User: The target is a DUF3572 domain-containing protein from Alphaproteobacteria: MPPAESNPANLRGGHSENRTVTALNALVWTLEDPARAKRLLDLTGLTPDALRAGAGDAHVLGALLDFLAAHEPDLIACAEAIGVSPGDLIRVRDALTSGGHEG

The starting nanobody, numbered sequentially along its chain, is: QVQLQESGGGLVQAGGSLRLSCAASGFTSSIKMWGWYRQAPGKEREFVAAILLDGIIVYADSVKGRFTISRDNAKNTVYLQMNSLKPEDTAVYYCAAGTLVRSRILHYWGQGTQVTVSS

Predicted starting complex, target first:
């Protein structure tokens, strides 16, 4: 099965739920590395419990994607790991942080 | 390599309940995230619920408060308890497992189980 068909981020329709799944994949990738996970929590100010309780919240997932966007090597590595482009991650971040499009 | 088998689908009247199961076999130690998705006729496959190994649970807005995802680690099985079912919940429900191997996330899919909610 081709990875593109299997990747939830590429599900047709472009619904907010598909963007949530992309952000959750990025979260899984981020949390696998202890040093990266620590940086995420330090820079966002989230506690582990707050992250666990709020991971479905656009504000929390947006903060995760802000963290990745702030460091291009992590953004690129994450995108590669989860089978999307860095631009896809930026578009998801924009959608989650604006609650709609600002432009 | 991970294989997934869904079960528990069927025909139910609106307001009723069903419990879906998804049993995993193969390299199950690599699974970091379990998900349920659904596809209604003529529609795109959509996210329903996910549970991560670290206990994070997320639901689509359309099912919050009605569906509950849970996991039995000993059986390598994830469940979707569906209550207060509506005709718009009619779909083929797919289980998916997100694995992480060598810093890559790959997803494996089951074949799906039909859920039909009659009015």
């Amino acid at each position: 099965m081709p990875p593109a068909e299997s990747n939830p981020a590429n599900l047709r329709g472009g619904h907010s739920e598909n963007r949530t799944v992309t952000a959750l994949n990025a979260l899984v990738w981020t949390l696998e590395d202890p040093a990266r996970a620590k940086r995420l929590l330090d820079l966002t100010g989230l506690t582990p419990d707050a992250l666990r309780a709020g991971a479905g919240d656009a504000h929390v997932l947006g903060a995760l994607l802000d963290f990745l966007a702030a460091h291009e090597p992590d953004l690129i590595a994450c995108a590669e790991a989860i089978g999307v482009s860095p631009g896809d991650l930026i578009r998801v971040r924009d959608a989650l942080t604006s609650g709609g499009h600002e432009g | 390599q991970v294989q997934l088998q869904e079960s528990g689908g069927g025909l139910v009247q609106a307001g009723g309940s069903l419990r879906l199961s998804c049993a995993a076999s193969g390299f199950t130690s690599s699974i970091k995230m379990w998900g349920w998705y659904r596809q209604a006729p003529g529609k795109e496959r959509e996210f329903v619920a996910a549970i991560l190994l670290d206990g994070i649970i997320v639901y689509a807005d359309s099912v919050k408060g009605r569906f509950t995802i849970s996991r039995d680690n000993a059986k390598n099985t994830v469940y979707l308890q569906m209550n207060s079912l509506k005709p718009e919940d009619t779909a083929v429900y797919y289980c998916a497992a997100g694995t992480l191997v060598r810093s890559r996330i790959l997803h494996y899919w089951g074949q799906g189980t039909q859920v039909t909610v009659s009015s």

Expert: Every structure here is a computed model of target and binder, so the binding outcomes are predictions rather than measurements.

User: The binder's Gly98, in CDR3, has no steady contact with the target. Which direction does predicted affinity move with Gly98→Asn?

Expert: Upward. Asn98 hydrogen-bonds to target Asn25, and binder Met33 gains contact with target Leu24. The amide probably supplies a polar partner where glycine has no side chain to offer. This becomes the best design so far.

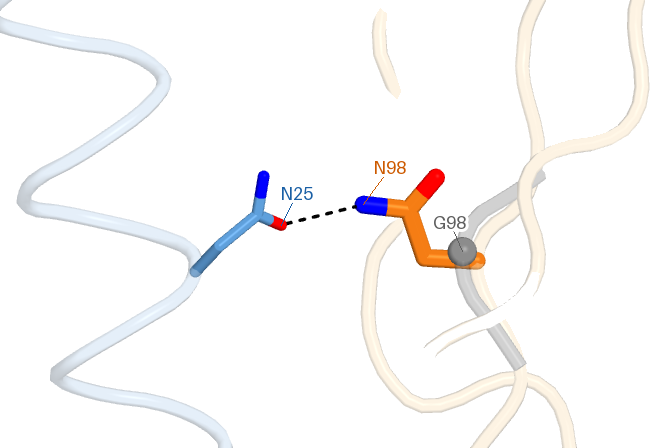
Gly98→Asn beside target Asn25, with the old residue gray, the new one orange and the target's residues blue. In every panel, a dashed line is a polar contact in that particular model; a bond that most other predictions lack is treated as absent in the text.

User: Framework Val58 rests against target Leu24, Ala55 and Gly56, while CDR3's Leu106 makes no lasting contact. How would Val58→Ile/Leu106→Met change the interaction?

Expert: It would weaken it greatly, by prediction. No reliable bound arrangement emerges, so there are no new contacts to read. Isoleucine may overcrowd a snug valine site, but neither substitution is tested alone.

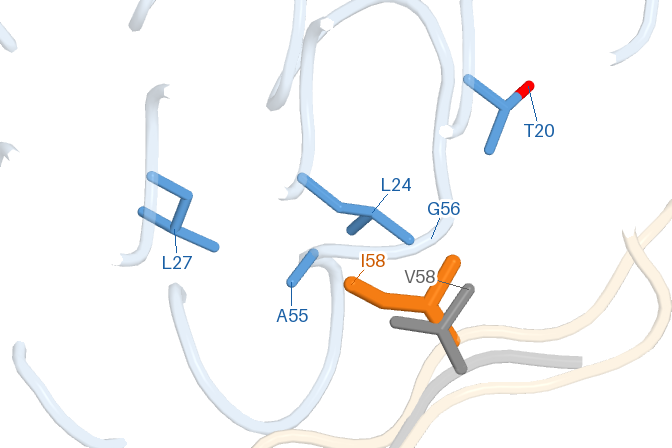
Val58→Ile among target Thr20, Leu24, Leu27, Ala55 and Gly56.

User: In CDR3, Asn98 bonds to target Asn25, and His107 grazes target Glu5, Ser6 and Asn25. Give me a call on Asn98→Gln/His107→Tyr: keep, cut, or indifferent?

Expert: Indifferent; predicted binding is flat. Gln98 retains the hydrogen bond. Tyr107 lies against target Ser6 and Pro8 and hydrogen-bonds to Asn25 and the Ile82 backbone. The extra contacts bring no evident gain, and neither substitution carries forward.

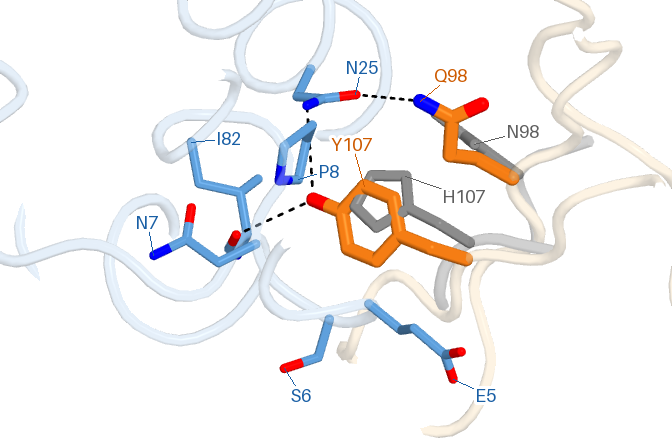
Asn98→Gln/His107→Tyr with target Ser6, Pro8, Asn25 and Ile82.

User: Is His107→Leu alone, at that lightly touching position, likely to strengthen binding?

Expert: No, it is predicted to weaken it. Leu107 only brushes target Ser6 and Asn7. Leucine may be a poor match for these polar neighbors, though such faint contacts don't settle the cause.

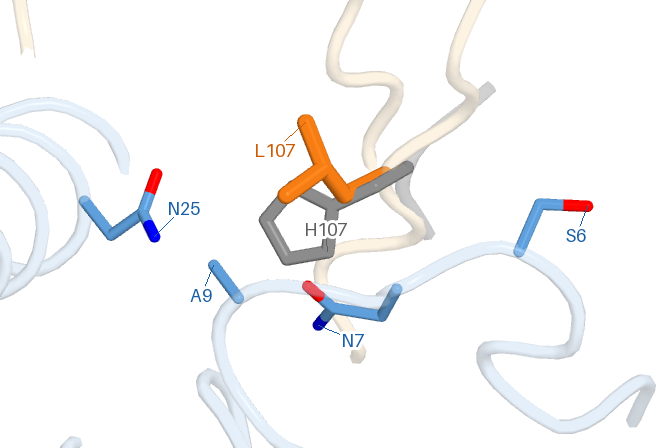
His107→Leu near target Ser6, Asn7, Ala9 and Asn25.

User: Asp54 in CDR2 skims target Leu31 and Arg52. Tag the Asp54→Ser variant with one of: better, worse, tie.

Expert: A predicted tie. Ser54 just reaches target Leu31, and losing the charge seems to matter little at this loose contact. Asp54 stays for now.

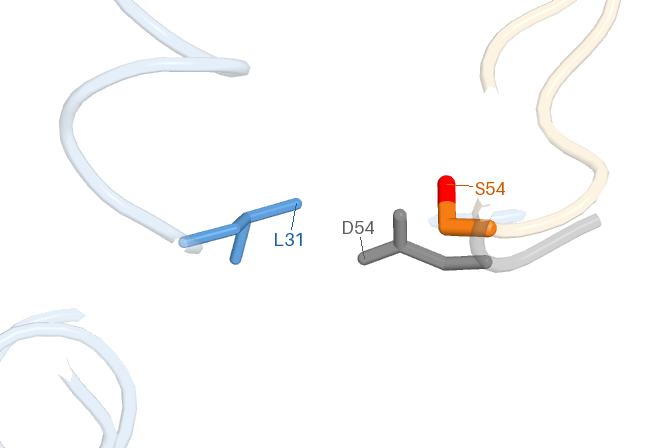
Asp54→Ser beside target Leu31.

User: In CDR3, Ser103 lightly touches target Ala81, and Arg104 grazes target Glu80 and Ala81. Which way does affinity move with Ser103→Met/Arg104→Tyr?

Expert: Downward, in the model. Met103 still hardly meets the target, while Tyr104 sits against Glu80 and Ala81 and hydrogen-bonds to Glu80. Those contacts don't explain the decline, and the blame can't be assigned to either substitution.

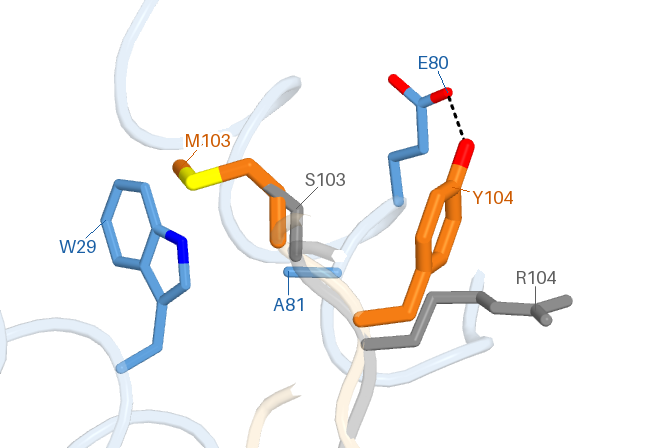
Ser103→Met/Arg104→Tyr with target Trp29, Glu80 and Ala81.

User: Met33 in CDR1 nestles against target Leu24 and Val28. How would Met33→Phe change the interaction?

Expert: It would be expected to weaken it. Phe33 keeps Leu24 but loses Val28, and binder Leu52 loses contact with target Leu27. Flexible methionine probably follows this hydrophobic helix surface better than a rigid ring does.

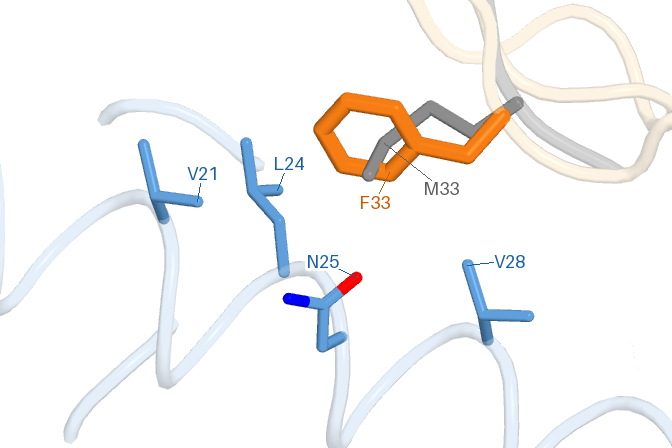
Met33→Phe facing target Val21, Leu24, Asn25 and Val28.

User: CDR3's Ile105 contacts target Asn25, Val28 and Ile82, with a backbone-to-backbone hydrogen bond to Ala81. Binder Asn98 still bonds to Asn25. Keep, cut, or indifferent on Asn98→Gln/Ile105→Val?

Expert: Cut; computed binding worsens. Both hydrogen bonds survive, and binder Leu100 picks up target Trp29, but Val105 packs against Ile82 alone. The shorter side chain's lost reach is the likelier cause, since Gln98 also appears in a tied design, though valine isn't isolated.

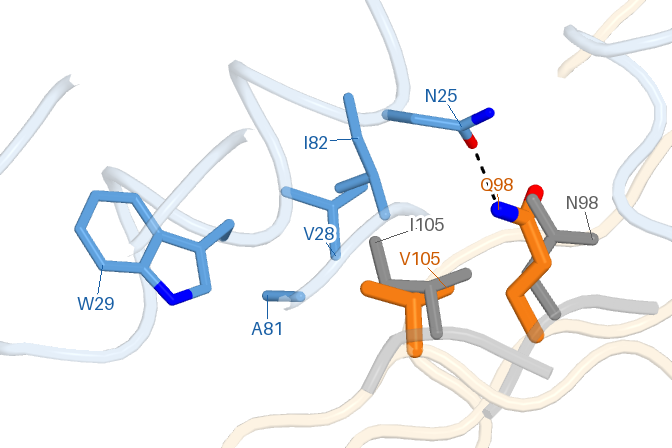
Asn98→Gln/Ile105→Val with target Asn25, Val28, Trp29, Ala81 and Ile82.

User: In CDR3, Leu100 leans on target Glu32, and His107 has only its glancing contacts. Is Leu100→Phe/His107→Ser likely to strengthen binding?

Expert: Yes, the prediction says so. Phe100 spans target Val28, Trp29 and Glu32, while Ser107 brushes target Ala4 and Glu5. Binder Arg104 gains packing and a salt bridge with target Glu80, although binder Ile105 loses target Asn25. The ring's broader hydrophobic coverage plausibly helps, but the credit belongs to the pair. Both join Asn98 in the best design so far.

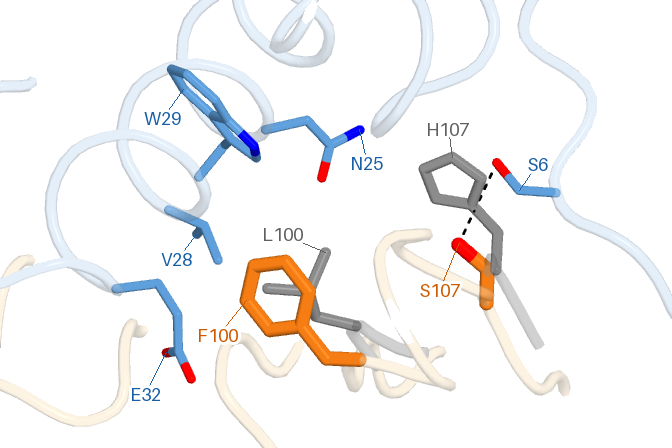
Leu100→Phe/His107→Ser with target Ser6, Asn25, Val28, Trp29 and Glu32.

User: Binder Asp54 still skims target Leu31 and Arg52. Binder Ile105 now contacts target Val28, Trp29 and Ile82 and bonds to the Ala81 backbone. Tag Asp54→Phe/Ile105→Leu: better, worse, or tie.

Expert: Better, as modeled. Phe54 settles on target Leu31, and its backbone hydrogen-bonds to Arg52. Leu105 trades target Trp29 for Asn25 and keeps the other contacts. Binder Leu53 also gains target Val28 and Leu31, and binder Lys32 packs against target Glu32. Fuller hydrophobic coverage of the helix may be responsible, though the separate contributions are unknown. Both carry forward into the best design so far.

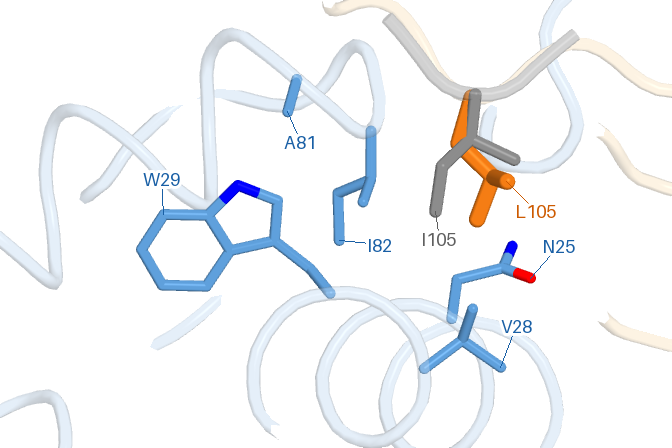
Ile105→Leu among target Asn25, Val28, Trp29, Ala81 and Ile82.

User: Binder Arg104 lies against target Glu80 and Ala81, forming a salt bridge with Glu80 and a hydrogen bond to its backbone. Binder Ser107 has no stable partner. Where does affinity move with Arg104→Leu/Ser107→Thr?

Expert: Nowhere; predicted affinity stays about level. Leu104 keeps only Ala81, and Thr107 finds no partner. The binder shifts, its Met33 leaves target Leu24, and its Glu44 and Asn98 lose hydrogen bonds to target His15 and Asn25, respectively. The contacts don't explain why this costs so little. Neither substitution is retained.

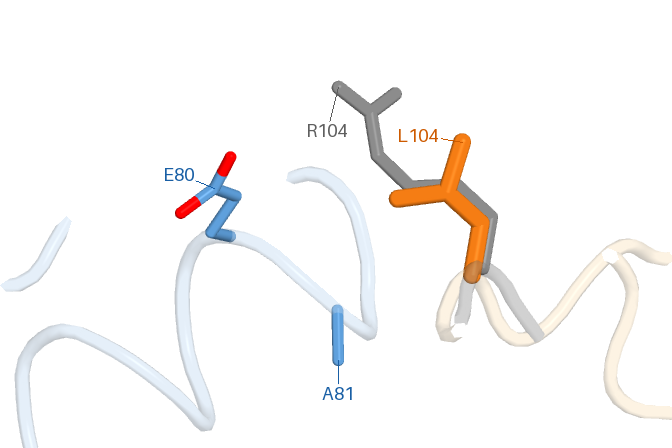
Arg104→Leu beside target Glu80 and Ala81.

User: Neither Thr99 nor Ser107 in CDR3 consistently meets the target. How would Thr99→Arg/Ser107→Thr change the interaction?

Expert: It likely wouldn't change it, going by the model. Arg99 stays unengaged and Thr107 just grazes target Ser6, which probably explains the tie. The binder also shifts, losing the bond from its Asn98 to target Asn25. The pair is set aside.

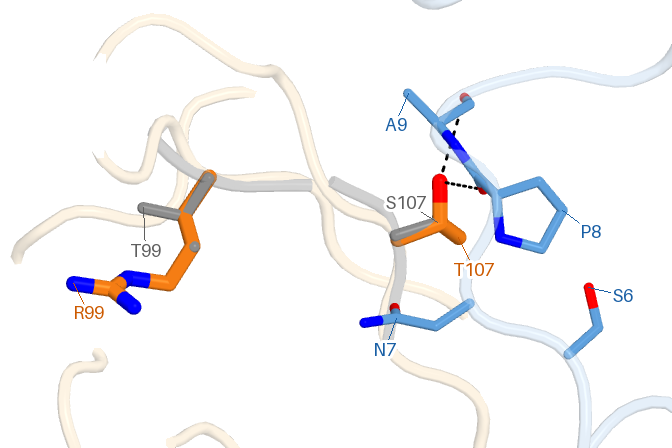
Thr99→Arg/Ser107→Thr with target Ser6, Asn7, Pro8 and Ala9.

User: With binder Arg104 on target Glu80 and Ala81, and binder Ser107 free, what is your call on Arg104→Leu/Ser107→Glu: keep, cut, or indifferent?

Expert: Indifferent; modeled binding is flat, so neither is adopted. Leu104 touches Ala81, Glu107 makes no steady contact, and the binder repositions, with its Trp109 meeting target Asn7. The salt bridge again looks dispensable, perhaps because water competes for those charges.

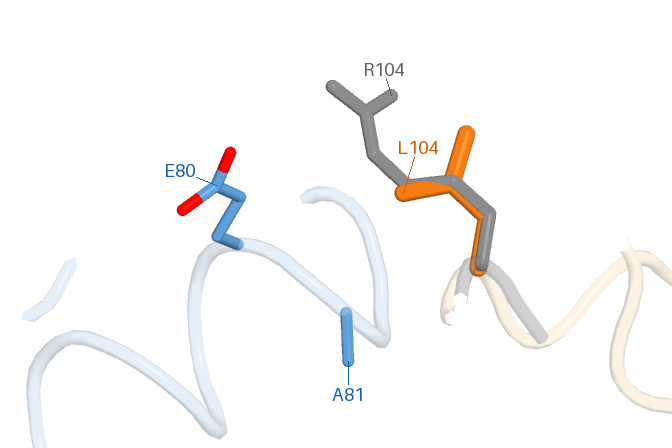
Arg104→Leu with target Glu80 and Ala81.

User: Binder Phe54 covers target Leu31 and bonds through its backbone to Arg52, while binder Ser107 remains unengaged. Is Phe54→Tyr/Ser107→Trp likely to strengthen binding?

Expert: No, it is predicted to be neutral. Tyr54 stays on Leu31 and hydrogen-bonds to that residue's backbone. Trp107 contacts target Asn7, Pro8 and Asn25, hydrogen-bonding to Asn7. The framework gains contacts with target Ser6, Pro8 and Leu11, but binder Met33, Tyr37 and Phe47 lose target Val28, Val21 and Leu24, respectively. Gains near the target's N-terminus may cancel losses on the helix. The best design so far stands.

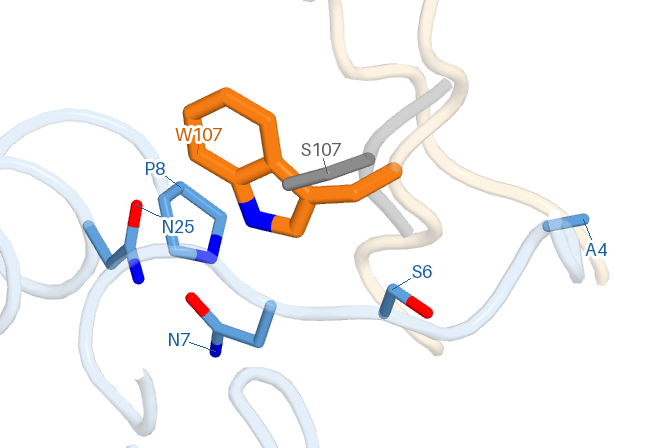
Ser107→Trp among target Ala4, Ser6, Asn7, Pro8 and Asn25.

User: Leu53 in CDR2 bridges target Val28 and Leu31, and binder Arg104 engages target Glu80 and Ala81. Tag Leu53→Ile/Arg104→Leu: better, worse, or tie.

Expert: A computed tie. Ile53 keeps only Leu31, and Leu104 only Ala81. Binder Met33 also loses target Leu24, and binder Leu105 loses target Val28. The remaining hydrophobic contacts may suffice, but nothing carries forward.

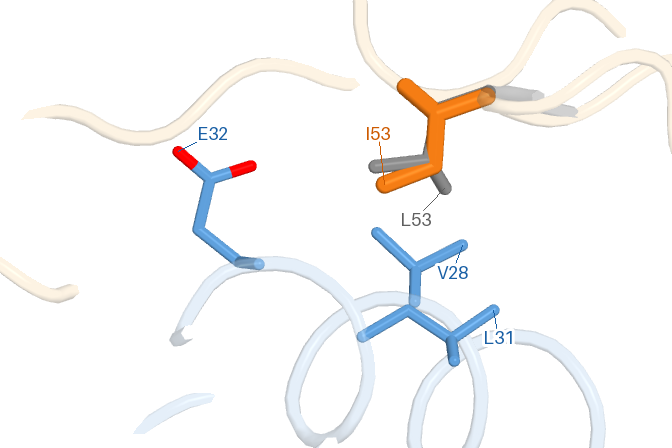
Leu53→Ile beside target Val28, Leu31 and Glu32.

User: Binder Leu53 has those same two partners, and CDR3's Tyr108 has no steady one. Which direction does affinity move with Leu53→Ile/Tyr108→Trp?

Expert: It is expected to stay put. Ile53 again holds only target Leu31, while Trp108 reaches target Ala4 and Glu5. Packing on that possibly mobile end of the chain may add little, or may offset the lost Val28 contact. Neither is kept.

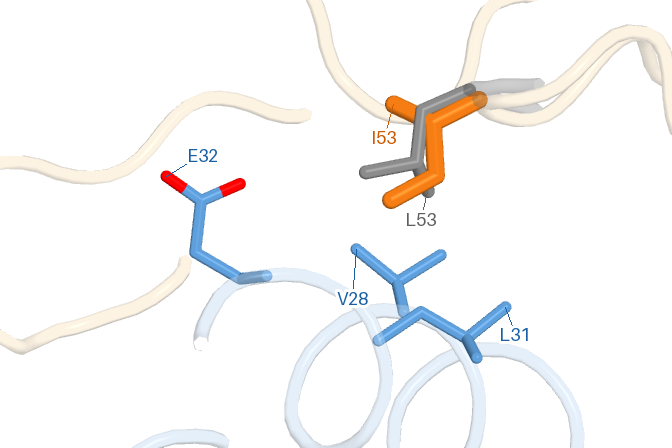
Leu53→Ile facing target Val28, Leu31 and Glu32.

User: How would Leu53→Ile/Leu106→Ser change the interaction, given that binder Leu53 contacts target Val28 and Leu31 and binder Leu106 nothing consistently?

Expert: The prediction is little change, so both leucines stay. Ile53 retains Leu31, and Ser106 is unengaged. The binder moves, its Glu44 exchanging target His15 for Gly13 and the Gly14 backbone, and its Leu105 losing target Val28. The side chain at 106 seems to contribute little directly.

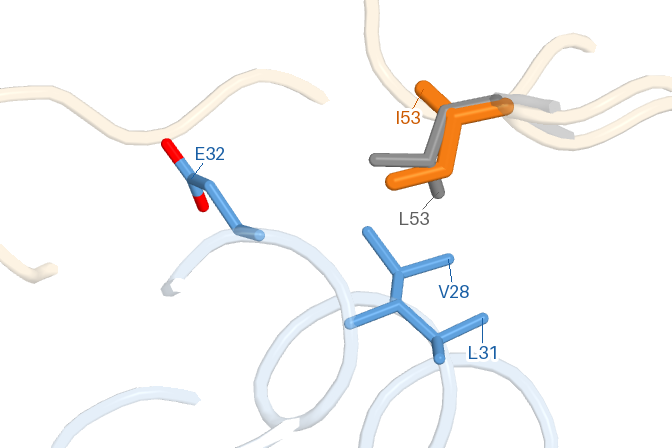
Leu53→Ile with target Val28, Leu31 and Glu32.

User: Leu52 in CDR2 sits against target Val28. Keep, cut, or indifferent on Leu52→Met?

Expert: Indifferent; predicted binding is about the same. Met52 reaches target Leu24, Leu27 and Val28, but the binder shifts, its Lys32 leaving target Val28 and its Asn98 losing the bond to target Asn25. The gains and losses plausibly balance, and Leu52 stays.

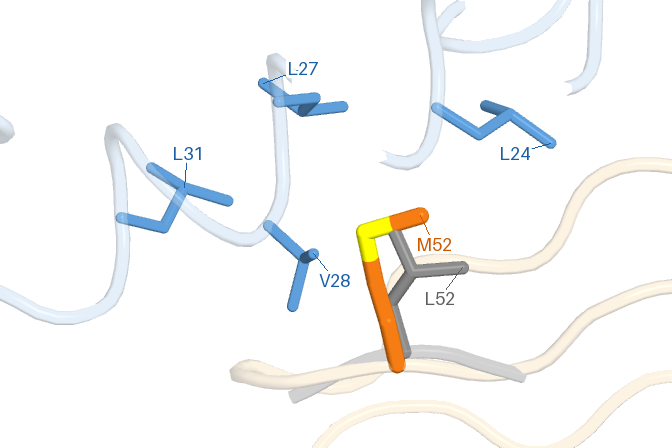
Leu52→Met among target Leu24, Leu27, Val28 and Leu31.

User: Which design is best overall?

Expert: The one carrying Asp54→Phe/Gly98→Asn/Leu100→Phe/Ile105→Leu/His107→Ser. It is predicted to bind far better than the start, with a confidently modeled interface. Its sequence is: QVQLQESGGGLVQAGGSLRLSCAASGFTSSIKMWGWYRQAPGKEREFVAAILLFGIIVYADSVKGRFTISRDNAKNTVYLQMNSLKPEDTAVYYCAANTFVRSRLLSYWGQGTQVTVSS

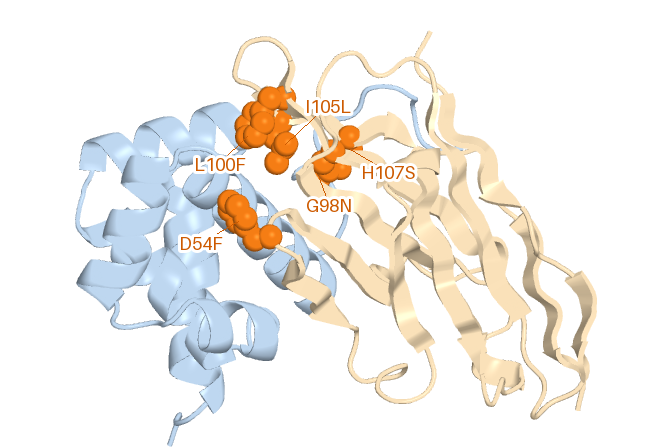
The whole final complex, with the target pale blue, the binder pale orange and the side chains that differ from the start as orange spheres.

User: What does this target want from a binder?

Expert: The predictions favor hydrophobic coverage of the target helix bearing Val21, Leu24, Val28, Trp29 and Leu31. The binder supplies it through framework aromatics Tyr37 and Phe47, flexible Met33, compact Val58, aliphatic side chains at 52 and 53, and rings at 54 and 100. A leucine-sized residue at binder position 105 reaches target Val28 and Ile82 while its backbone bonds to Ala81.

Around that core, they favor an amide at binder position 98 facing target Asn25. Gly98→Asn is the only substitution shown to help alone, although some tied designs lose its hydrogen bond. Binder Lys32 and Arg104 pair with target Glu32 and Glu80, but designs with leucine at 104 tie. Extra contacts with the target's N-terminal stretch bring no net predicted gain.

The predictions argue against phenylalanine at binder position 33 and leucine at 107. They also disfavor Asn98→Gln/Ile105→Val, Ser103→Met/Arg104→Tyr and especially Val58→Ile/Leu106→Met, though in each pair the responsible substitution remains uncertain.